Editing a nanobody against a Cro/CI family transcriptional regulator

The target is a bacterial transcriptional regulator of the Cro/CI family, or possibly one domain of it: MPIAVKLGVMMAERNVKSKDLAAYIGITEANLSLLKQGKVKGVRFETLEKICEFLDCEPGDILRIDRRGSSEQTD

The starting nanobody, numbered sequentially along its chain, is: QVQLVESGGGLVQPGGSLRLSCAASGSFLRIFKMGWYRQAPGEQRESVASMFEQGITRYADSVKGRFTISRDNAKNTVALQMNSLKPEDTAVYYCHAIILVEDKFESYWGQGTQVTVSS

This is the structural model for those sequences.
């Protein structure tokens, strides 16, 4: 089952700009865009902690199991 | 050097109210987010309320409708009005802020203030 990344949704709910979040967690805006799209193989716990601190949320608000589309996303 | 100064904790009976205040020391600070976490004995620290720089607020479900975060007259100060307090609100409350210093956002924590709700 693939992991759905809901980072973009959470940023919109907090009205958080990509530039500011990328700077806080110490990555480029390009790498943040890849993370938002789920085009990464993983995320460090340290990075996830900083994201959650910045957005005032929990890891489960950002990372979800996508059970509806797992057959299409597992290729 | 930025410091967070908290005030307003104490002992109160169930149903009572307290008002916490937190001020960030310094001039020309860009405060991205300011608010409170709390930690009860034997439990993990949890976010209680936050105010983002554009005025968006966020509350934990357990305090919605009872707690209100607001900005005081000083630009670098937030307050947490805590009404209808319950014994489960007993915790050390920590001010937390994310502030832009020299082109980098940094996280800052207060020393904590005890809130005790008991008869």
């Amino acid at each position: 089952m693939p992991i759905a990344v809901k980072l973009g949704v959470m940023m919109a709910e907090r009205n958080v700009k990509s530039k500011d979040l990328a700077a806080y967690i110490g990555i480029t805006e390009a790498n943040l865009s890849l993370l938002k799209q789920g085009k990464v193989k993983g995320v460090r716990f340290e990075t996830l902690e900083k994201i959650c601190e910045f957005l005032d949320c929990e890891p489960g608000d950002i990372l979800r199991i996508d059970r509806r589309g797992s057959s299409e996303q597992t290729d | 050097q930025v410091q967070l100064v908290e005030s307003g904790g104490g002992l109160v009976q169930p149903g009572g109210s307290l008002r916490l205040s937190c001020a960030a020391s310094g001039s020309f600070l860009r405060i991205f987010k300011m608010g409170w976490y709390r930690q009860a004995p034997g439990e993990q620290r949890e976010s209680v309320a936050s105010m983002f720089e554009q005025g968006i607020t966020r509350y934990a479900d357990s305090v919605k409708g009872r707690f209100t975060i607001s900005r005081d007259n000083a630009k670098n100060t937030v307050a947490l009005q805590m009404n209808s307090l319950k014994p489960e609100d007993t915790a050390v409350y920590y001010c937390h802020a994310i502030i832009l210093v020299e082109d980098k956002f940094e996280s800052y924590w207060g020393q904590g203030t005890q809130v005790t709700v008991s008869s």

All structures here are computed, and every effect on binding is an estimate that no experiment has checked.

1. Does F52D+R58P+S107T favour predicted binding or disfavour it? It disfavours it heavily, so the starting design remains the parent sequence. In the binder's CDR2, F52 lies against the target's R14, L55 and D56, while R58 forms a salt bridge with that D56. In CDR3, S107 hydrogen-bonds to the target's E53. The mutant cannot be placed reliably on the target. Trading a ring for a charge near an acidic residue could be costly, as could a backbone-constraining proline, but no single edit can be blamed.

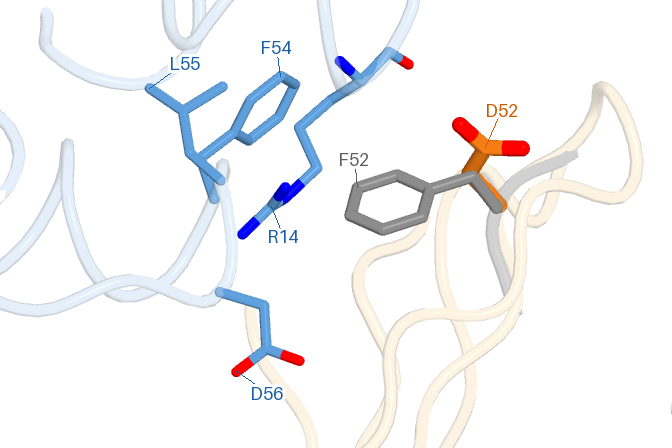
F52D, with the mutant laid onto the parent's pose, showing the old side chain in gray, the new one in orange and the target's R14, F54, L55 and D56 in blue. Dashes in these pictures mark polar contacts in a single prediction; the text counts only contacts that most of the models share.

2. Does I56V make the nanobody a weaker binder? Not weaker, just about equivalent in the prediction, and the parent sequence stays. The binder's I56, in CDR2, rests against the target's R14. Valine, one carbon smaller, gives up that contact and only grazes the target's E13. Close packing from this position appears to be dispensable.

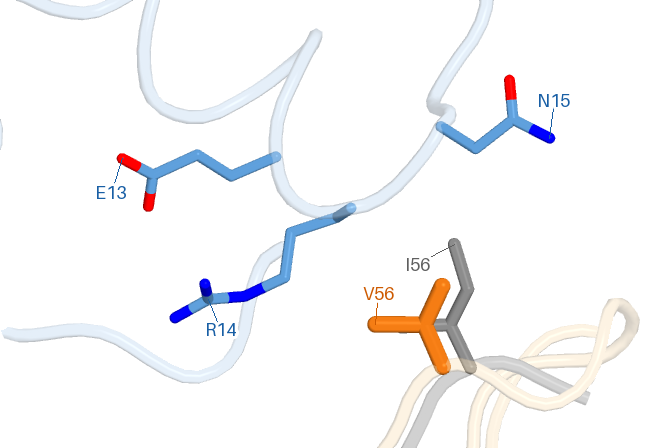
I56V beside the target's E13, R14 and N15.

3. Is F32Y+I98W+F105Y a gain or a loss for binding? It is a large predicted loss and is discarded. The binder's F32 in CDR1 and I98 and F105 in CDR3 all meet the target's F54, and between them also cover its V16, D20, Y24 and E53. No dependable bound arrangement emerges for the mutant. Each edit adds bulk and a polar group, so the set may overcrowd a largely hydrophobic patch, though the individual effects are unknown.

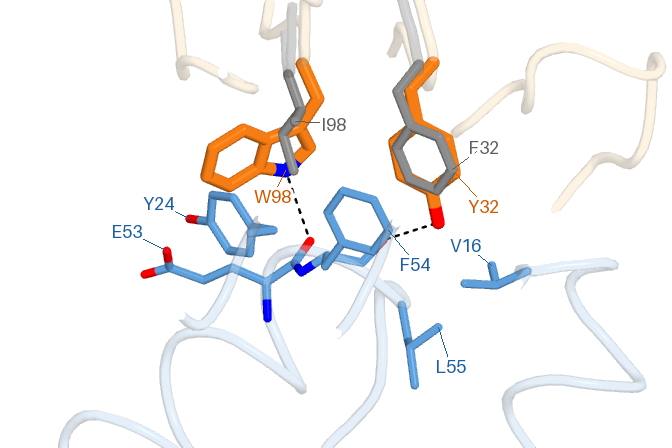
F32Y and I98W with the target's V16, Y24, E53, F54 and L55.

4. Is S107Q an upgrade? Yes, a predicted upgrade, and this mutant becomes the parent sequence. Glutamine keeps the hydrogen bond that serine makes from CDR3 to the target's E53. Meanwhile the binder's H96 loses its hydrogen bond and packing with that glutamate, and the binder's I98 also loses touch with it. The longer side chain may reach its partner more comfortably, but the contacts alone do not explain the gain.

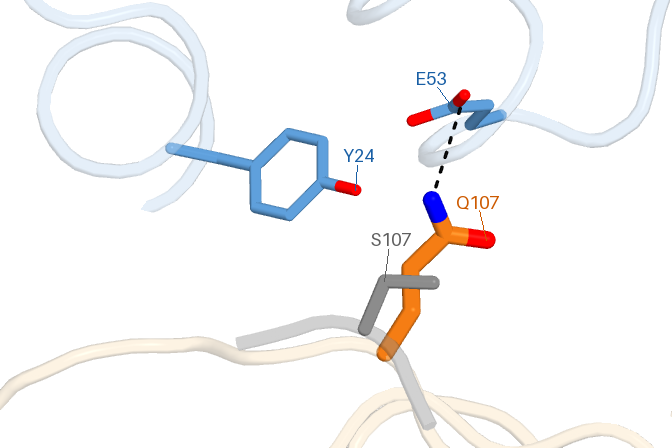
S107Q near the target's Y24 and E53.

5. Which word fits the modelled binding of Q54A, stronger or weaker? Stronger, and the edit joins S107Q in the parent sequence. The binder's Q54, in CDR2, only brushes N15 in a loop of the target, whereas alanine sits against it. A methyl group plausibly lets the two loops meet without having to accommodate a long, flexible polar side chain.

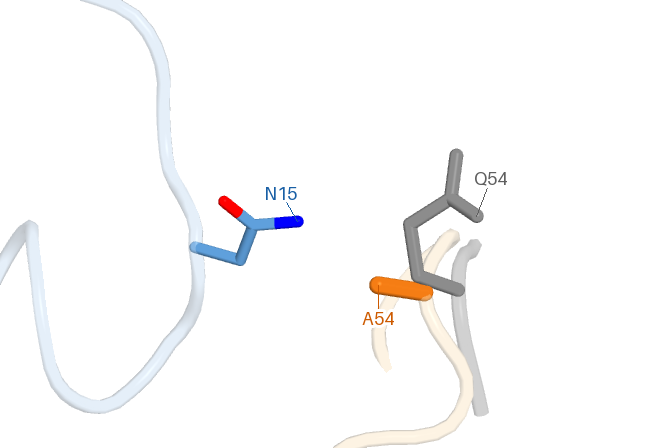
Q54A beside the target's N15.

6. Does E102R favour binding or disfavour it? Neither, by the prediction, so the parent sequence is unchanged. Neither glutamate nor arginine at this CDR3 position makes a lasting contact with the target. Even a charge reversal can pass unnoticed when the side chain has no partner.

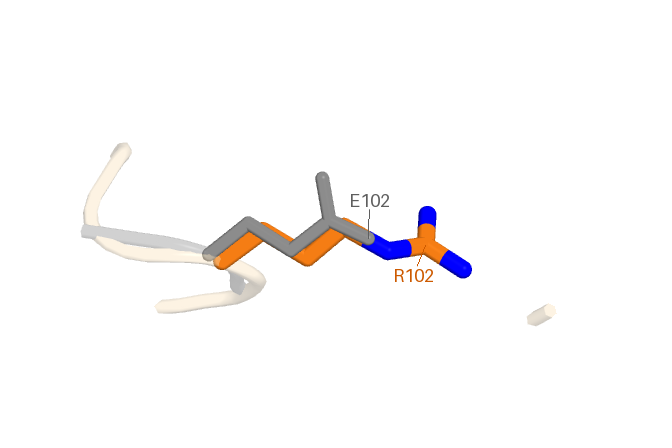
E102R, with no target residue close enough to be drawn.

7. Does I56H weaken binding? Yes, the mutant is predicted to be a weaker binder and is set aside. In the current parent sequence, I56 touches both R14 and N15 of the target. Histidine keeps only R14, and the binder's S50 stops packing against the target's D56. A flat, polar ring may fit this spot less well than a compact aliphatic group.

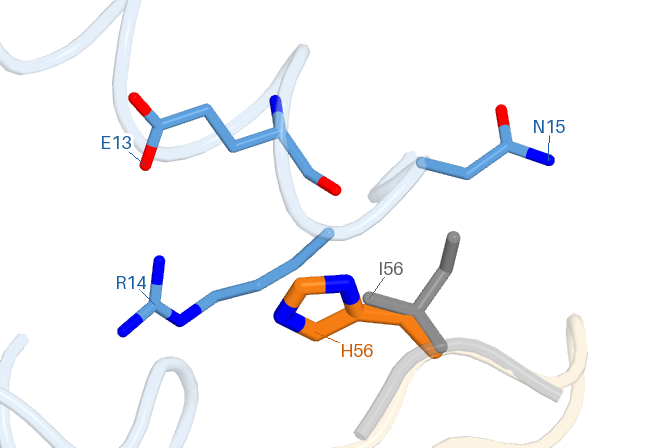
I56H with the target's E13, R14 and N15.

8. Is F52Y a gain or a loss? The model makes it a large loss, and phenylalanine stays. The binder's F52 nestles among the target's R14, V16, L55 and D56. Tyrosine still lies against R14 and V16, and adds hydrogen bonds to R14, D56 and the backbone of L55. Around the target's D56, the binder's S50 loses its packing and the salt bridge passes from the binder's R58 to its K33. The likely lesson is that the added hydroxyl disturbs a close fit by more than its hydrogen bonds repay.

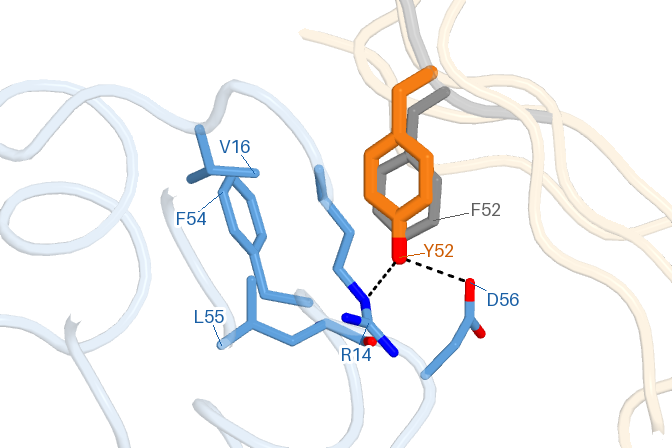
F52Y among the target's R14, V16, F54, L55 and D56.

9. Is I56L an upgrade? No, it is a steep predicted downgrade and is dropped. Leucine keeps the contact with the target's R14, but both it and the binder's A54 lose the target's N15. Leucine has the same atoms as isoleucine and branches farther from the backbone. Since valine is tolerated and histidine is not, bulk at that distance may be what unsettles CDR2.

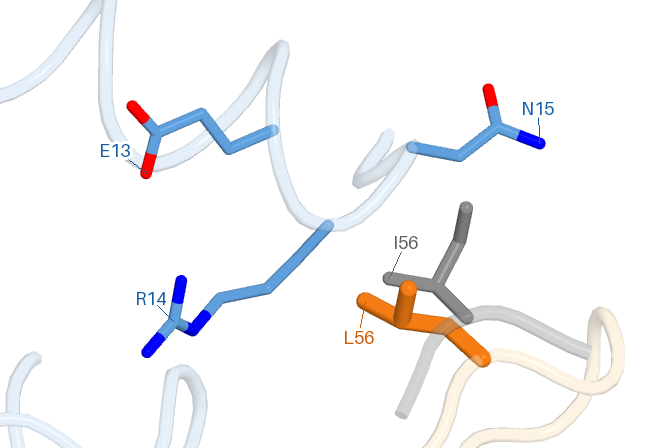
I56L beside the target's E13, R14 and N15.

10. Is the predicted binding of F32L+K104I+F105A stronger or weaker? Stronger, and all three edits enter the parent sequence. At binder position 32, leucine keeps the target's F54 and exchanges its V16 for D20. At 105, alanine gives up the target's D20 and F54, keeps Y24 and reaches the helical A23. Position 104 has no stable contact before or after. The binder's K33 and F52 now also meet the target's F54, and its Q107 meets Y24, while its R58 loses the salt bridge and backbone hydrogen bond to the target's D56. Removing two rings may let the binder settle closer around the target's own aromatic residues, but the credit belongs to the set.

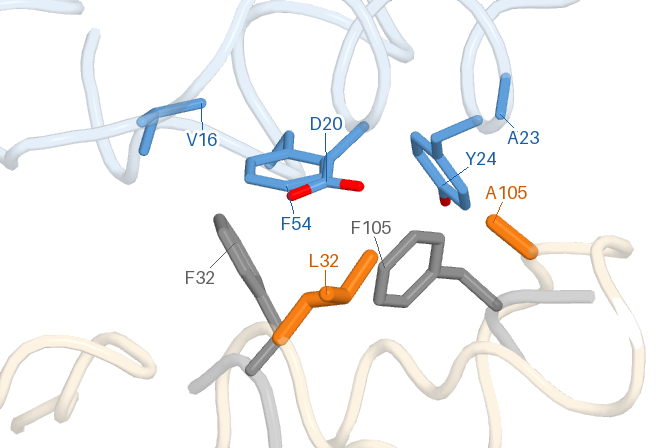
F105A and F32L with the target's V16, D20, A23, Y24 and F54.

11. Does L29D+I56A+E106D favour binding or disfavour it? It disfavours it in the model, and none of the edits is kept. Binder position 29, in CDR1, has no persistent target contact with either residue. Alanine at 56 still meets the target's R14, and aspartate at 106, in CDR3, skims its Y24 just as glutamate does. The binder's K33 gains a hydrogen bond to the backbone of the target's F54, while Q107 comes away from Y24. These small shifts do not single out a cause.

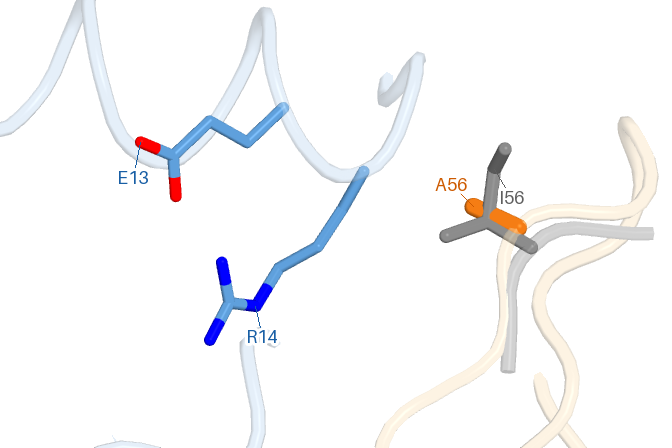
I56A near the target's E13 and R14.

12. Does E102R make the updated parent sequence a weaker binder? No, the two are predicted to be about equivalent, and glutamate stays. Even with the nearby edits at binder positions 104 and 105, neither side chain at 102 engages the target. Its charge appears unimportant in both settings.

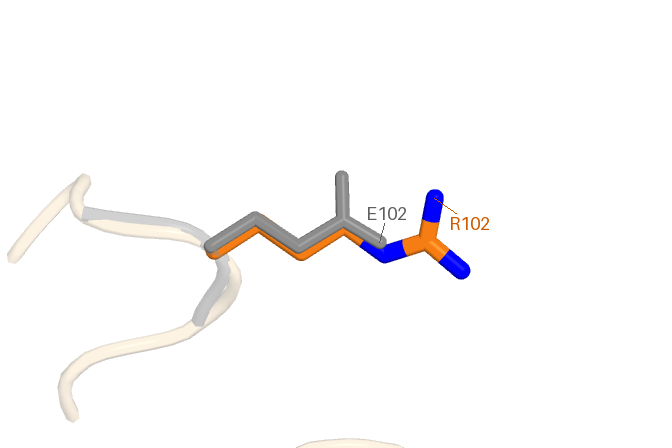
E102R, without any target residue near enough to show.

13. Is F52L+I56M+L100I a gain or a loss for binding? It is a predicted loss, and the parent sequence stands. Leucine at binder position 52 retains the target's R14 and F54 but lacks phenylalanine's contacts with V16 and L55. Methionine at 56 still meets the target's R14, and isoleucine at 100, in CDR3, has the same marginal contact with its D20 as leucine. The binder's K33 gains a salt bridge to the target's D56. Reduced hydrophobic coverage at 52 is a plausible cause, although the longer side chain at 56 could also contribute.

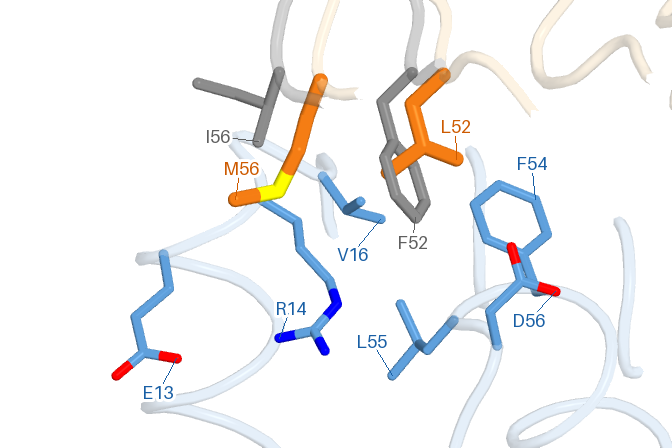
F52L and I56M with the target's E13, R14, V16, F54, L55 and D56.

14. Is R58E an upgrade? No, it is a severe downgrade in the prediction and is rejected. The binder's R58 lies against the target's R14 despite their shared positive charge, so a glutamate might look attractive. Yet the mutant yields no trustworthy placement on the target. The target's D56 and E13 are also in this neighbourhood, and repulsion from them may outweigh any attraction to R14.

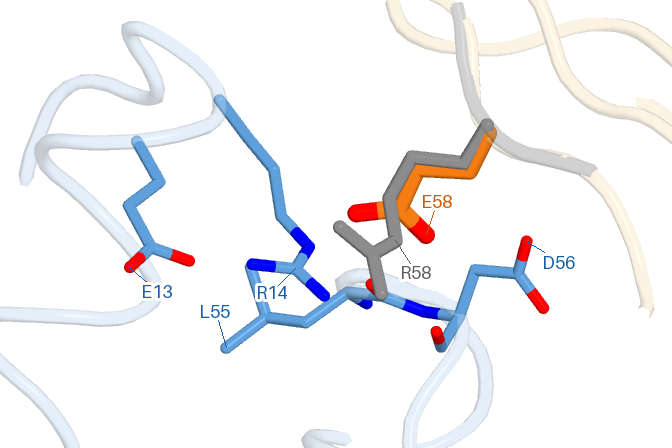
R58E, with the mutant laid onto the parent's pose, near the target's E13, R14, L55 and D56.

15. Is binding stronger or weaker with E106D alone? Neither, as it is computed to be about equal, and the edit is not taken up. Both acidic side chains make only glancing contact with the target's Y24, so shortening one changes little. This edit alone is therefore unlikely to account for the loss in mutant 11.

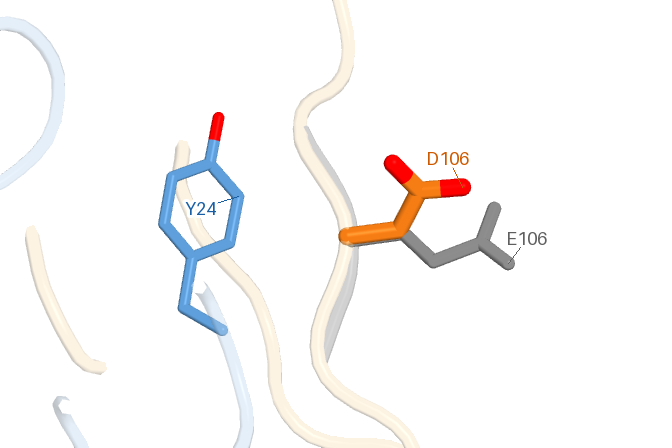
E106D beside the target's Y24.

16. Does L100A favour predicted binding or disfavour it? Neither, it seems, and leucine remains. The binder's L100 only just reaches the target's D20, and alanine has no sustained contact at all. A large hydrophobic side chain apparently contributes little at this fringe of the interface.

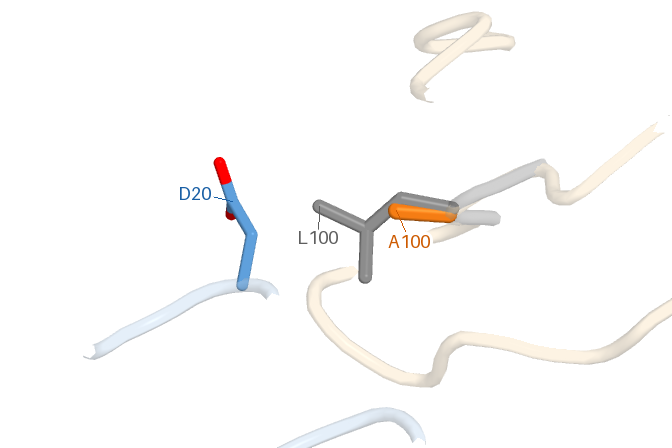
L100A near the target's D20.

17. Does I56A+D103G+E106D weaken binding? No, the mutant is modelled as roughly equivalent, and the parent sequence is retained. The binder's A56 keeps the target's R14, D106 still grazes its Y24, and position 103 in CDR3 stays clear of the target. The binder's R58 regains a hydrogen bond to the backbone of the target's D56, with no evident benefit. Mutant 11 shares two of these edits, so suspicion there shifts to L29D, perhaps through an effect on the shape of CDR1.

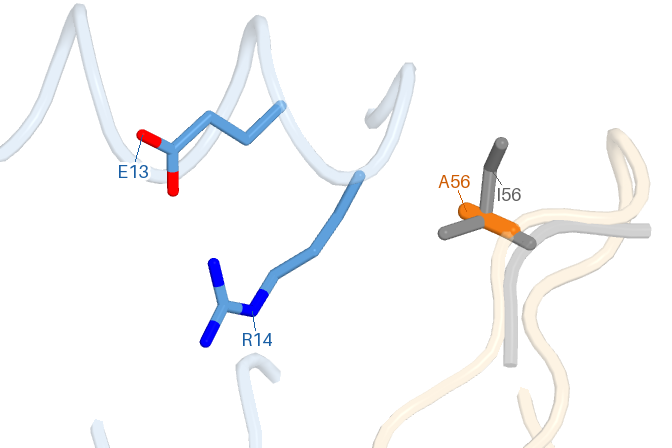
I56A with the target's E13 and R14.

18. Is R58L a gain or a loss? The prediction is a wash, and arginine stays. Leucine preserves the packing against the target's R14 and removes the like-charge pairing, while the binder's K33 forms a salt bridge with the target's D56. Position 58 thus does not seem to need a positive charge. Taken with R58E, this suggests that a neutral side chain is acceptable where an acidic one is not.

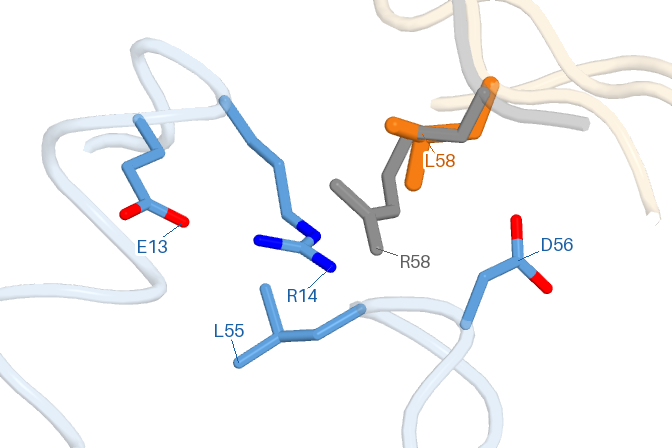
R58L among the target's E13, R14, L55 and D56.

19. Is I56A+E102R+E106D an upgrade? No, more of a predicted sidegrade, leaving the parent sequence in place. Alanine at binder position 56 again meets the target's R14, R102 finds no partner, and D106 stays at the edge of the target's Y24. The tolerance of I56A with E106D points once more to L29D in mutant 11, though that edit is never tried alone.

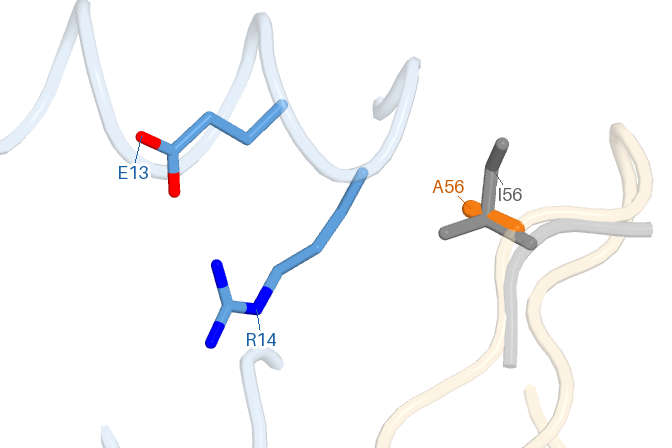
I56A beside the target's E13 and R14.

The best design overall is mutant 10, which carries F32L+Q54A+K104I+F105A+S107Q. It is predicted to bind far better than the starting nanobody, with a confidently modelled interface.

Its sequence is: QVQLVESGGGLVQPGGSLRLSCAASGSFLRILKMGWYRQAPGEQRESVASMFEAGITRYADSVKGRFTISRDNAKNTVALQMNSLKPEDTAVYYCHAIILVEDIAEQYWGQGTQVTVSS

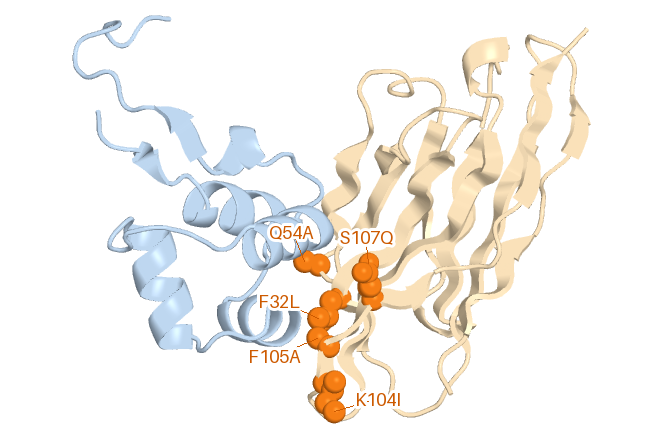
The whole final complex, with the target in pale blue, the binder in pale orange and the side chains that differ from the start as orange spheres.

Against this target, the predictions favour a close, mostly hydrophobic fit around its F54 and Y24. The binder's L32, K33, F52 and I98 surround F54, while I98, A105 and Q107 meet Y24. Leucine at 32 and alanine at 105 are favoured as a set with I104, whereas enlarging 32, 98 and 105 together is strongly disfavoured. At 107, glutamine is preferred to serine.

In CDR2, the predictions favour phenylalanine at 52, covering the target's R14, V16, F54 and L55, and alanine at 54 against its N15. Binder position 56 suits isoleucine and tolerates valine or, in combinations, alanine. Position 58 accepts arginine or leucine against the target's R14.

Polar contacts complete the modelled interface. The binder's R30 pairs with the target's D20, its framework S47 and CDR2 S50 hydrogen-bond to the target's D56, and its K33 hydrogen-bonds to the backbone of the target's E53. These binder positions are never varied, so their importance is untested. The edits tried at binder positions 100, 102, 103 and 106 appear to offer little.

The predictions argue against tyrosine at binder position 52, leucine or histidine at 56, glutamate at 58 and, less certainly, aspartate at 29. Throughout, they seem to reward side chains that fit the available space more than those that add hydrogen bonds or salt bridges.